# Fitting a two-helix minibinder to a DUF1330 protein

An arginine stands out from one helix of the target, a DUF1330 domain-containing protein from Alphaproteobacteria. Two acidic side chains of the starting 65-residue minibinder pair with it, while hydrophobic and aromatic ones cover the neighbouring surface. All structures and effects on binding described here come from computer prediction, not from laboratory tests.

Target sequence: MTAFYIARVDITDRETYAEYARIAPGTVIAHGGKYRVRDGRTKTLEGKENNARNVVIEFPSFAQAEAWYNSPEYQAIIPTRQEASESDHFIVEGYW

Starting binder: SVELSEEEEKELYGMLSGFYSLLAEVAKAPNMSKKQKKKAIKIIFKLMRKVIDAFEKEVEERRKQ

Modelled complex:
């Protein structure tokens, strides 16, 4: 059953976030993840206008998404992301 | 910066595989302080950035031919 990591990122330090964003994909690829949304065009339909950077990564399973997030190499770069942004992050199981 | 194809990304991140292993070793190091780990990770990022920049230039050159 596929799973998705979803993040809505409010970047507060663009240069520092860019460093994280250039490096993070290698950790994702190593765990079988594929970016499906990476700051693509967003249109707010209802609610408050939000210019957040949206990220969606598809993993072959919920367990692989968890293994990626908890991996030592990804955990090492999380502080850089946290210093540069305010965001929500979660993993959700796919429908199928 | 340049948008890489799926194949180009695989090539780049394959070249960086040792750096990801090093990040993992730093994260797990029992004999390093939090401050020492942060400093080491910053150095590793700087080196990875240089490799990424060089690879992106190479991709741009390939596309001109």
């Amino acid at each position: 059953m596929t799973a998705f990591y979803i993040a809505r990122v409010d970047i507060t330090d663009r240069e520092t976030y860019a460093e994280y964003a250039r490096i993070a994909p290698g950790t994702v690829i190593a765990h079988g993840g594929k970016y499906r949304v990476r700051d693509g065009r967003t249109k707010t339909l209802e609610g408050k206008e939000n210019n957040a950077r949206n990220v969606v990564i598809e993993f072959p399973s919920f367990a692989q998404a968890e293994a990626w997030y908890n991996s030592p190499e990804y955990q090492a770069i999380i502080p850089t992301r946290q210093e540069a942004s305010e965001s929500d992050h979660f993993i959700v199981e796919g429908y199928w | 910066s340049v948008e890489l194809s799926e194949e180009e990304e695989k090539e780049l991140y394959g070249m960086l595989s040792g750096f990801y292993s090093l990040l993992a070793e730093v994260a797990k190091a029992p004999n390093m302080s939090k401050k020492q780990k942060k400093k080491a990770i910053k150095i590793i990022f700087k080196l990875m950035r240089k490799v990424i920049d060089a690879f992106e230039k190479e991709v741009e050159e390939r596309r001109k031919q």

Each round alters the working design, meaning the best one so far. Changed residues always belong to the binder, and the residues they touch belong to the target.

## Round 1: E6R and E9R

On the binder's first helix, E6 and E9 form salt bridges with target K34 and R38. What happens when both become arginine?

Predicted affinity is lower. Neither arginine finds a steady partner, probably because each now faces a like charge. Binder R49 gains contact with target R22, but binder Y13 and E56 lose their bonds to it.

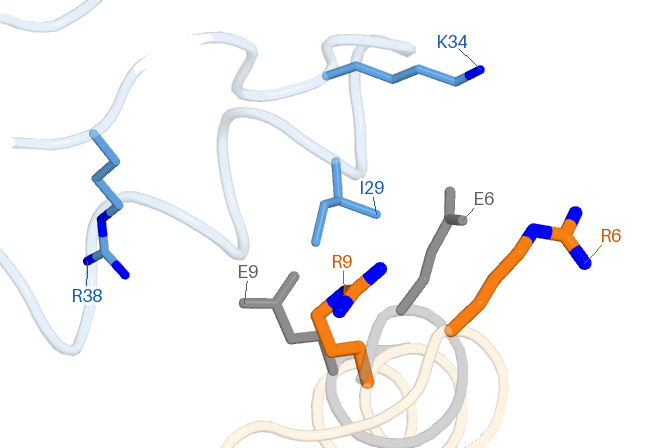
E6R and E9R near target I29, K34 and R38, with old side chains gray, new ones orange and target residues blue. Throughout, dashed lines are the polar contacts of just the one model drawn; only those that persist from model to model count as bonds in the text.

## Round 2: L23V, K28I and K38H

Binder L23 grazes target P72, E73, A76 and I77, K28 rests on P72, and K38, on the second helix, pairs with E83. How does replacing all three fare?

The variant scores far below the working design, with no reliable binding arrangement. Shortening the leucine or removing positive charge could be responsible.

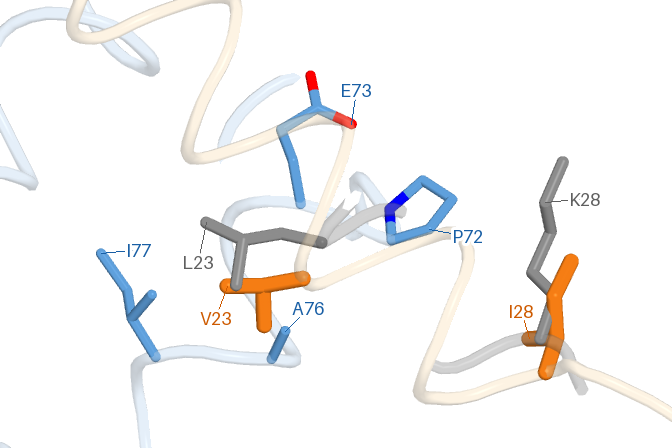
L23V and K28I, overlaid on the earlier pose, near target P72, E73, A76 and I77.

## Round 3: L23G

What if L23, with its light touch on those four target residues, alone becomes glycine?

The design is expected to be a much weaker binder, and its placement is uncertain. Such slight contacts hardly explain this. Leucine may support the binder's own helices in a way that glycine, and perhaps valine, cannot.

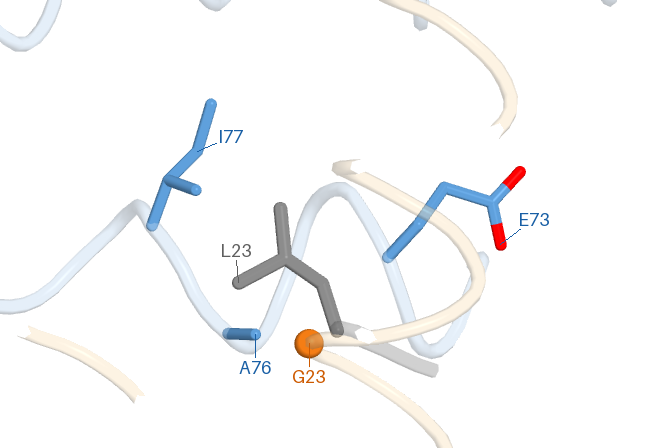
L23G, overlaid on the earlier pose, near target E73, A76 and I77.

## Round 4: A27L

Binder A27, on the first helix, lies against target P72 and A76. What does leucine do here?

It ranks far lower, and no dependable complex emerges. Its branched, nonpolar side chain may fit poorly against this target helix.

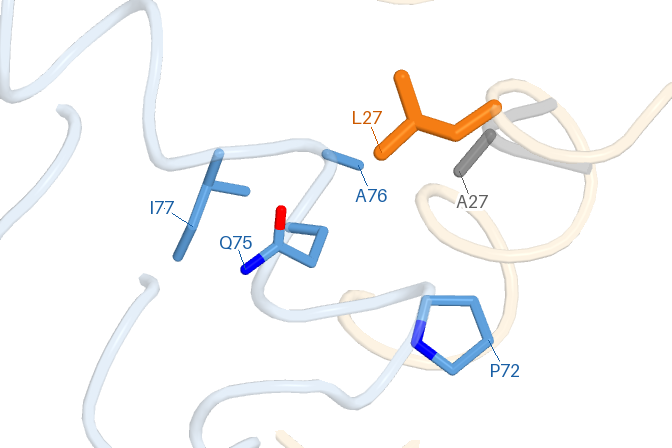
A27L, overlaid on the earlier pose, near target P72, Q75, A76 and I77.

## Round 5: A24M and D53Y

Binder A24 sits against target P72 and E73, while D53, on the second helix, forms a salt bridge with R22. How do two larger side chains compare?

Predicted affinity is much lower, and the binder has no settled position. Crowding at 24 and the loss of a charge pair are both plausible causes.

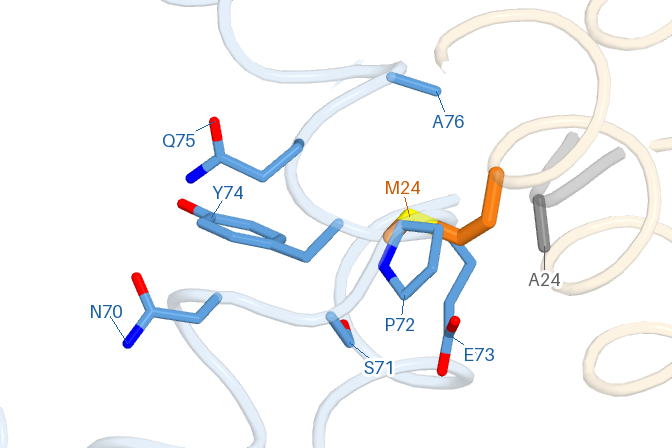
A24M, overlaid on the earlier pose, beside the target stretch from N70 to A76.

## Round 6: Y20H

Binder Y20, on the first helix, covers target I23, G26 and T27 and hydrogen-bonds to the I23 backbone. What follows from a swap to histidine?

The variant scores far below the working design. H20 touches target E73 instead, and binder Y13 loses its hold on R22, P25 and I29, despite new contacts around I29 and A30. Histidine probably cannot reach the backbone as tyrosine does, letting the helix shift.

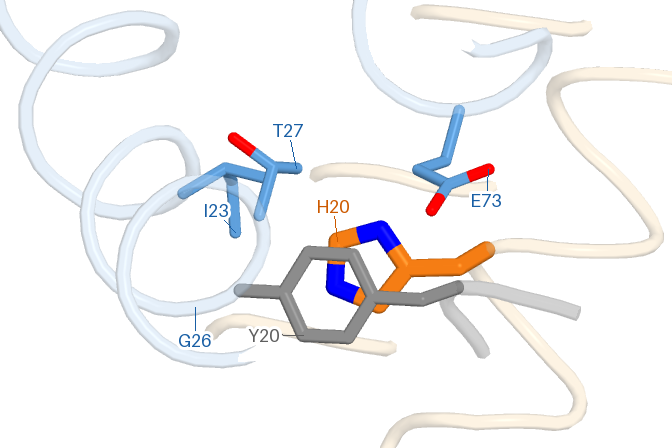
Y20H with target I23, G26, T27 and E73.

## Round 7: A24M, M48F and D53S

Binder A24 meets target P72 and E73, M48 on the second helix touches I23, and D53 pairs with R22. Where does this combination rank?

It ranks far lower, without a trustworthy pose. As in round 5, it enlarges position 24 and removes the charge at 53, so phenylalanine's own effect is unknown.

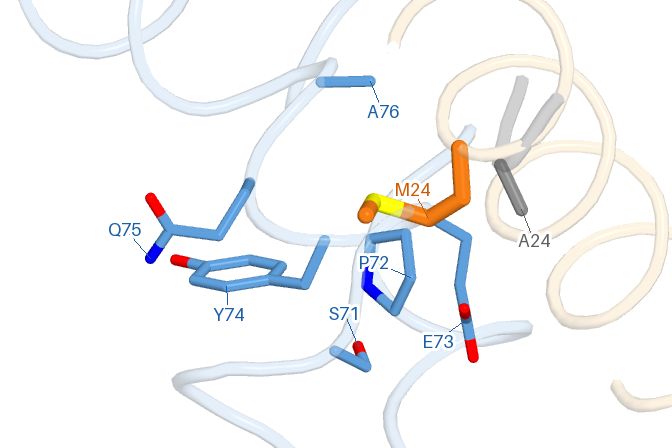
A24M, overlaid on the earlier pose, beside the target stretch from S71 to A76.

## Round 8: Y20I and A27L

What happens when Y20, bonded to the target's I23 backbone, and A27, next to P72 and A76, both become branched hydrophobic residues?

A much weaker binder is expected, and its location is unresolved. A27L alone already has this effect, and isoleucine also lacks tyrosine's hydrogen-bonding hydroxyl.

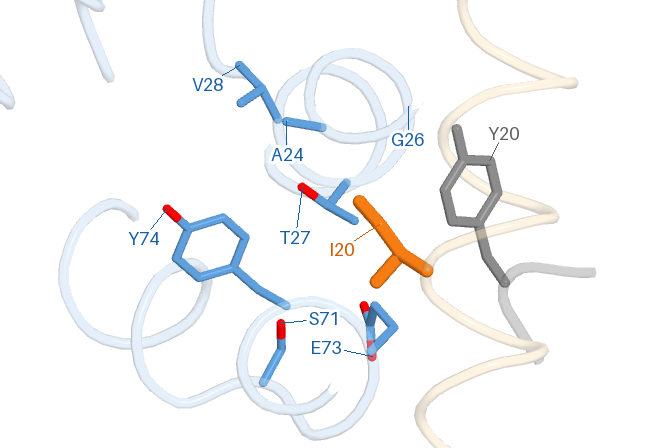
Y20I, overlaid on the earlier pose, near target G26, T27 and E73.

## Round 9: R49H

Binder R49, on the second helix, only brushes target E19 and R22. How does histidine compare?

Predicted affinity is higher, and R49H enters the working design. H49 lies against target E19, R22 and I23, hydrogen-bonding to R22 and the E19 backbone. A compact, mostly neutral side chain probably settles beside R22 more easily than another positive charge.

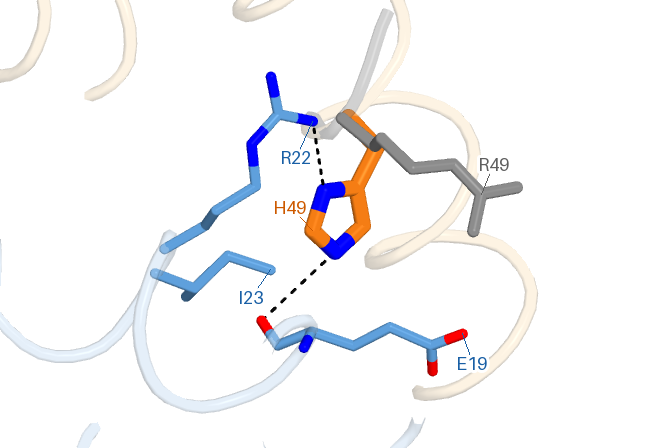
R49H with target E19, R22 and I23.

## Round 10: A27K and K38A

Binder A27 now touches target P72, and K38 pairs with E83. What comes of adding one lysine and removing another?

The variant scores below the working design. K27 reaches target Q75 and A76, while A38 has no steady partner. Binder Y20 gains a bond to the G26 backbone but stops packing against I23. The lost salt bridge may contribute, though neither change is isolated.

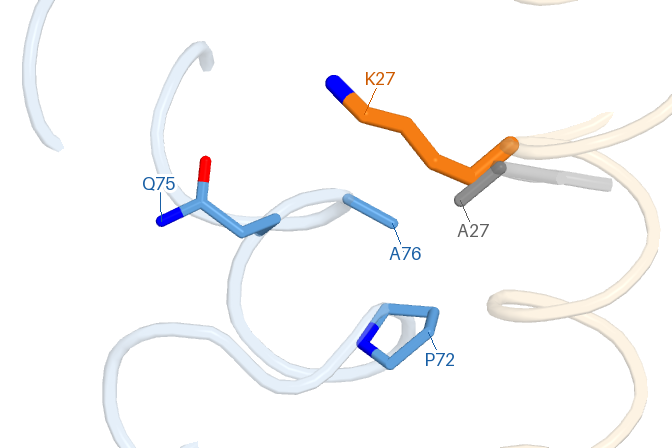
A27K with target P72, Q75 and A76.

## Round 11: Y13L, A24G and F45N

Binder Y13 bonds to the target's R22 backbone and covers P25, G26 and I29. A24 adjoins P72 and E73, and F45, on the second helix, spans I23, I77 and T80. What if all three shrink?

Predicted affinity is far lower, with no credible docking arrangement. Removing two rings and putting a polar amide on a largely hydrophobic patch probably gives up too much packing.

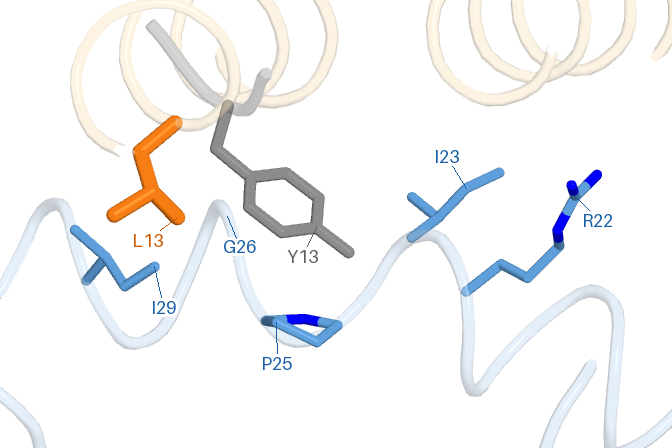
Y13L, overlaid on the earlier pose, near target R22, I23, P25, G26 and I29.

## Round 12: Y13F, M48G and D53R

Binder Y13 and D53 both bond to target R22, and M48 rests on I23. How does this trio fare?

It ranks far lower. F13 keeps its packing but lacks the hydroxyl for the backbone bond, G48 hardly reaches I23, and R53 has no steady partner. Binder L23 gains contact with I77, but H49 loses its bond to R22. The weakened grip around target R22 and I23 is the likely cause.

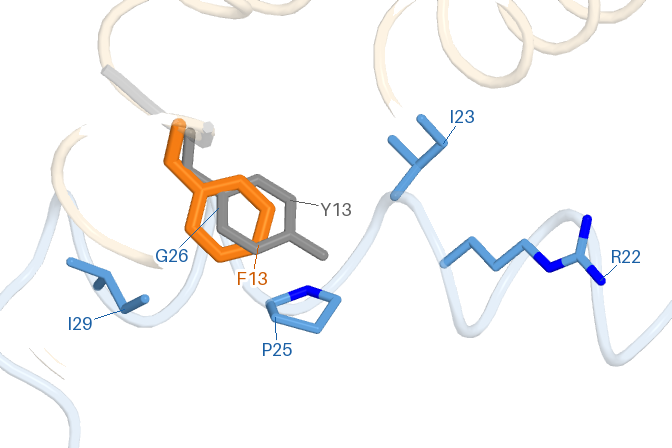
Y13F with target R22, I23, P25, G26 and I29.

## Round 13: E9D, A24N and I41L

Binder E9 pairs with target R38, A24 contacts P72 and E73, and I41, on the second helix, touches A76. What do these modest changes do?

The result is expected to be a much weaker binder. D9 loses the salt bridge and merely skims I29, N24 retains only P72, and L41 still meets A76. Binder F45 also leaves T80. Several small losses may add up.

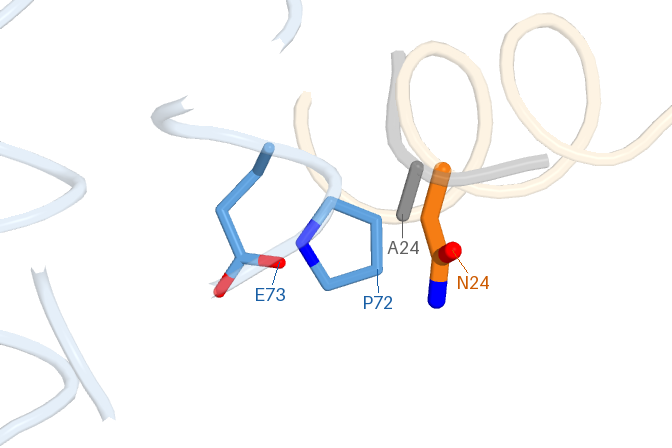
A24N with target P72 and E73.

## Round 14: A24L and F45M

Binder A24 faces target P72 and E73, and F45 covers I23, I77 and T80. How do leucine and methionine compare?

The pair scores below the working design. Both new residues keep the same partners, so the contacts do not explain the drop.

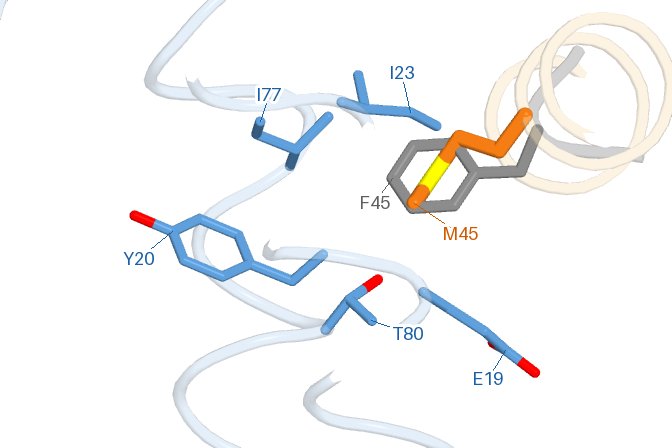
F45M with target E19, Y20, I23, I77 and T80.

## Round 15: Y20D and D53S

Binder Y20 lies over target I23, G26 and T27, and D53 pairs with R22. What happens with short polar residues at both positions?

Predicted affinity is much lower, and no firm pose is found. Losing the ring agrees with the other results at 20, although the missing salt bridge may also matter.

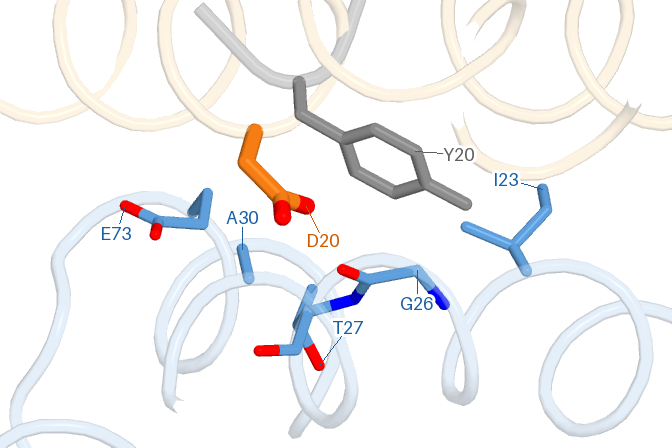
Y20D, overlaid on the earlier pose, near target I23, G26, T27, A30 and E73.

## Round 16: F19H, K28Q and H49L

Binder F19, on the first helix, has no steady target contact, K28 touches P72, and H49 packs against E19, R22 and I23, bonding to the first two. Where does this variant land?

It ranks higher, and all three changes are carried forward. H19 stays off the target, Q28 keeps P72, and L49 keeps the packing without the hydrogen bonds. This suggests that fit matters more than bonding at 49, though no single change can take the credit.

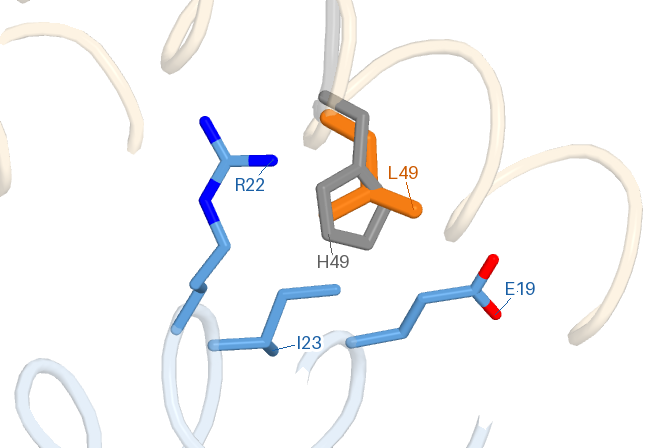
H49L with target E19, R22 and I23.

## Round 17: K10Y

Binder K10, on the first helix, makes no lasting contact with the target. What does tyrosine do?

Predicted affinity is about the same, so K10 stays. Y10 reaches target I29, binder Y13 gains A30, and binder Y20 bonds to the G26 backbone. However, Y13 loses P25 and its R22 bond, so gains and losses seem to cancel.

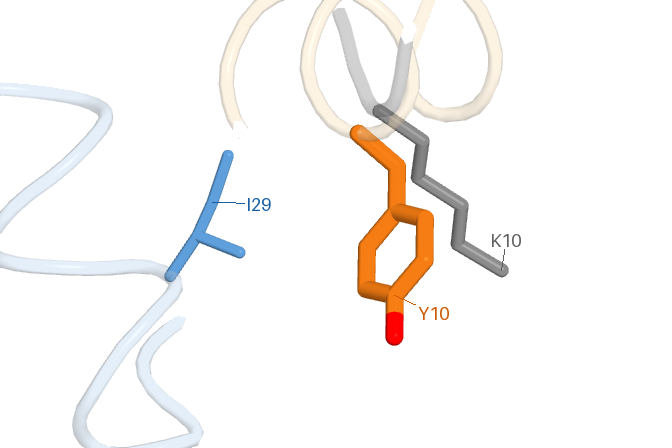
K10Y with target I29.

## Round 18: A27E and F45M

Binder A27 touches target P72, and F45 spans I23, I77 and T80. What is the effect of glutamate and methionine together?

The variant is expected to be a stronger binder, and both changes are kept. E27 extends across target P72, Q75 and A76, M45 preserves the old contacts, and binder K42 gains a salt bridge with E83. Given rounds 4 and 10, the kind of side chain at 27 seems to matter more than size alone. F45M also appears in the lower-ranked variant of round 14, so its own contribution remains unclear.

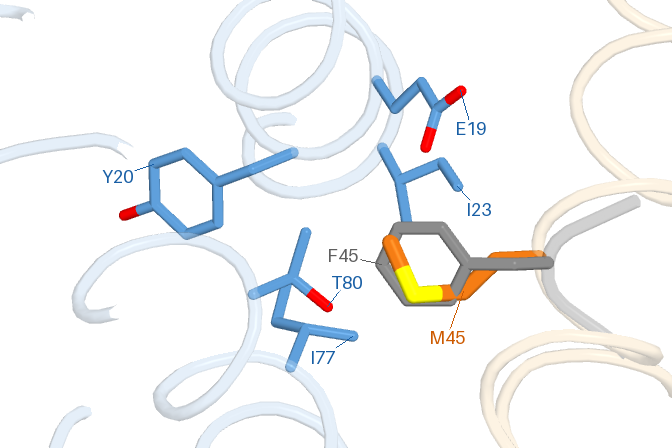
F45M with target E19, Y20, I23, I77 and T80.

## What this target wants from a binder

The best design comes from round 18 and carries F19H, A27E, K28Q, F45M and R49L. It ranks far above the start, with a confidently predicted interface.

Final binder: SVELSEEEEKELYGMLSGHYSLLAEVEQAPNMSKKQKKKAIKIIMKLMLKVIDAFEKEVEERRKQ

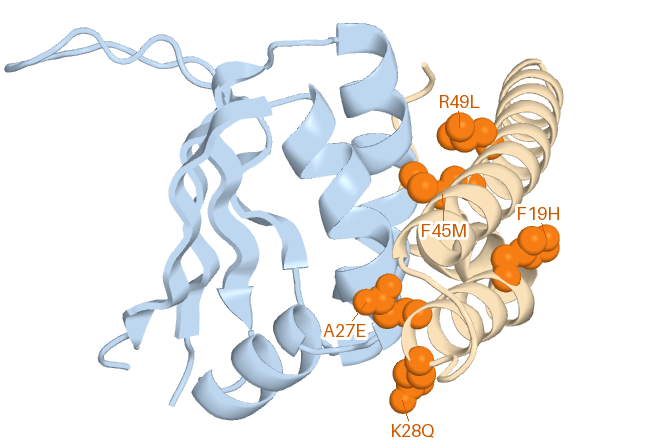
The final complex, with the target pale blue, the binder pale orange and side chains that differ from the start as orange spheres.

On the binder's first helix, the predictions favor tyrosines at 13 and 20, which cover the target between I23 and I29 and bond to the backbone of R22 and I23. The evidence is most direct at 20. Facing target P72 to A76, they favor L23, a small A24 and, in the combinations tried, E27 and Q28.

On the second helix, they favor hydrophobic side chains at 41, 45, 48 and 49, covering target A76, I77, T80 and I23. Binder L49 and I52 lie along target R22, while acidic D53 and E56 meet its charge. A binder lysine, K42 in the best design, complements target E83.

The predictions argue against histidine at 20, glycine at 23, leucine at 27, arginine at 49 and reversing both charges at 6 and 9. Every variant that replaces A24 or D53 also ranks lower, though always alongside other changes.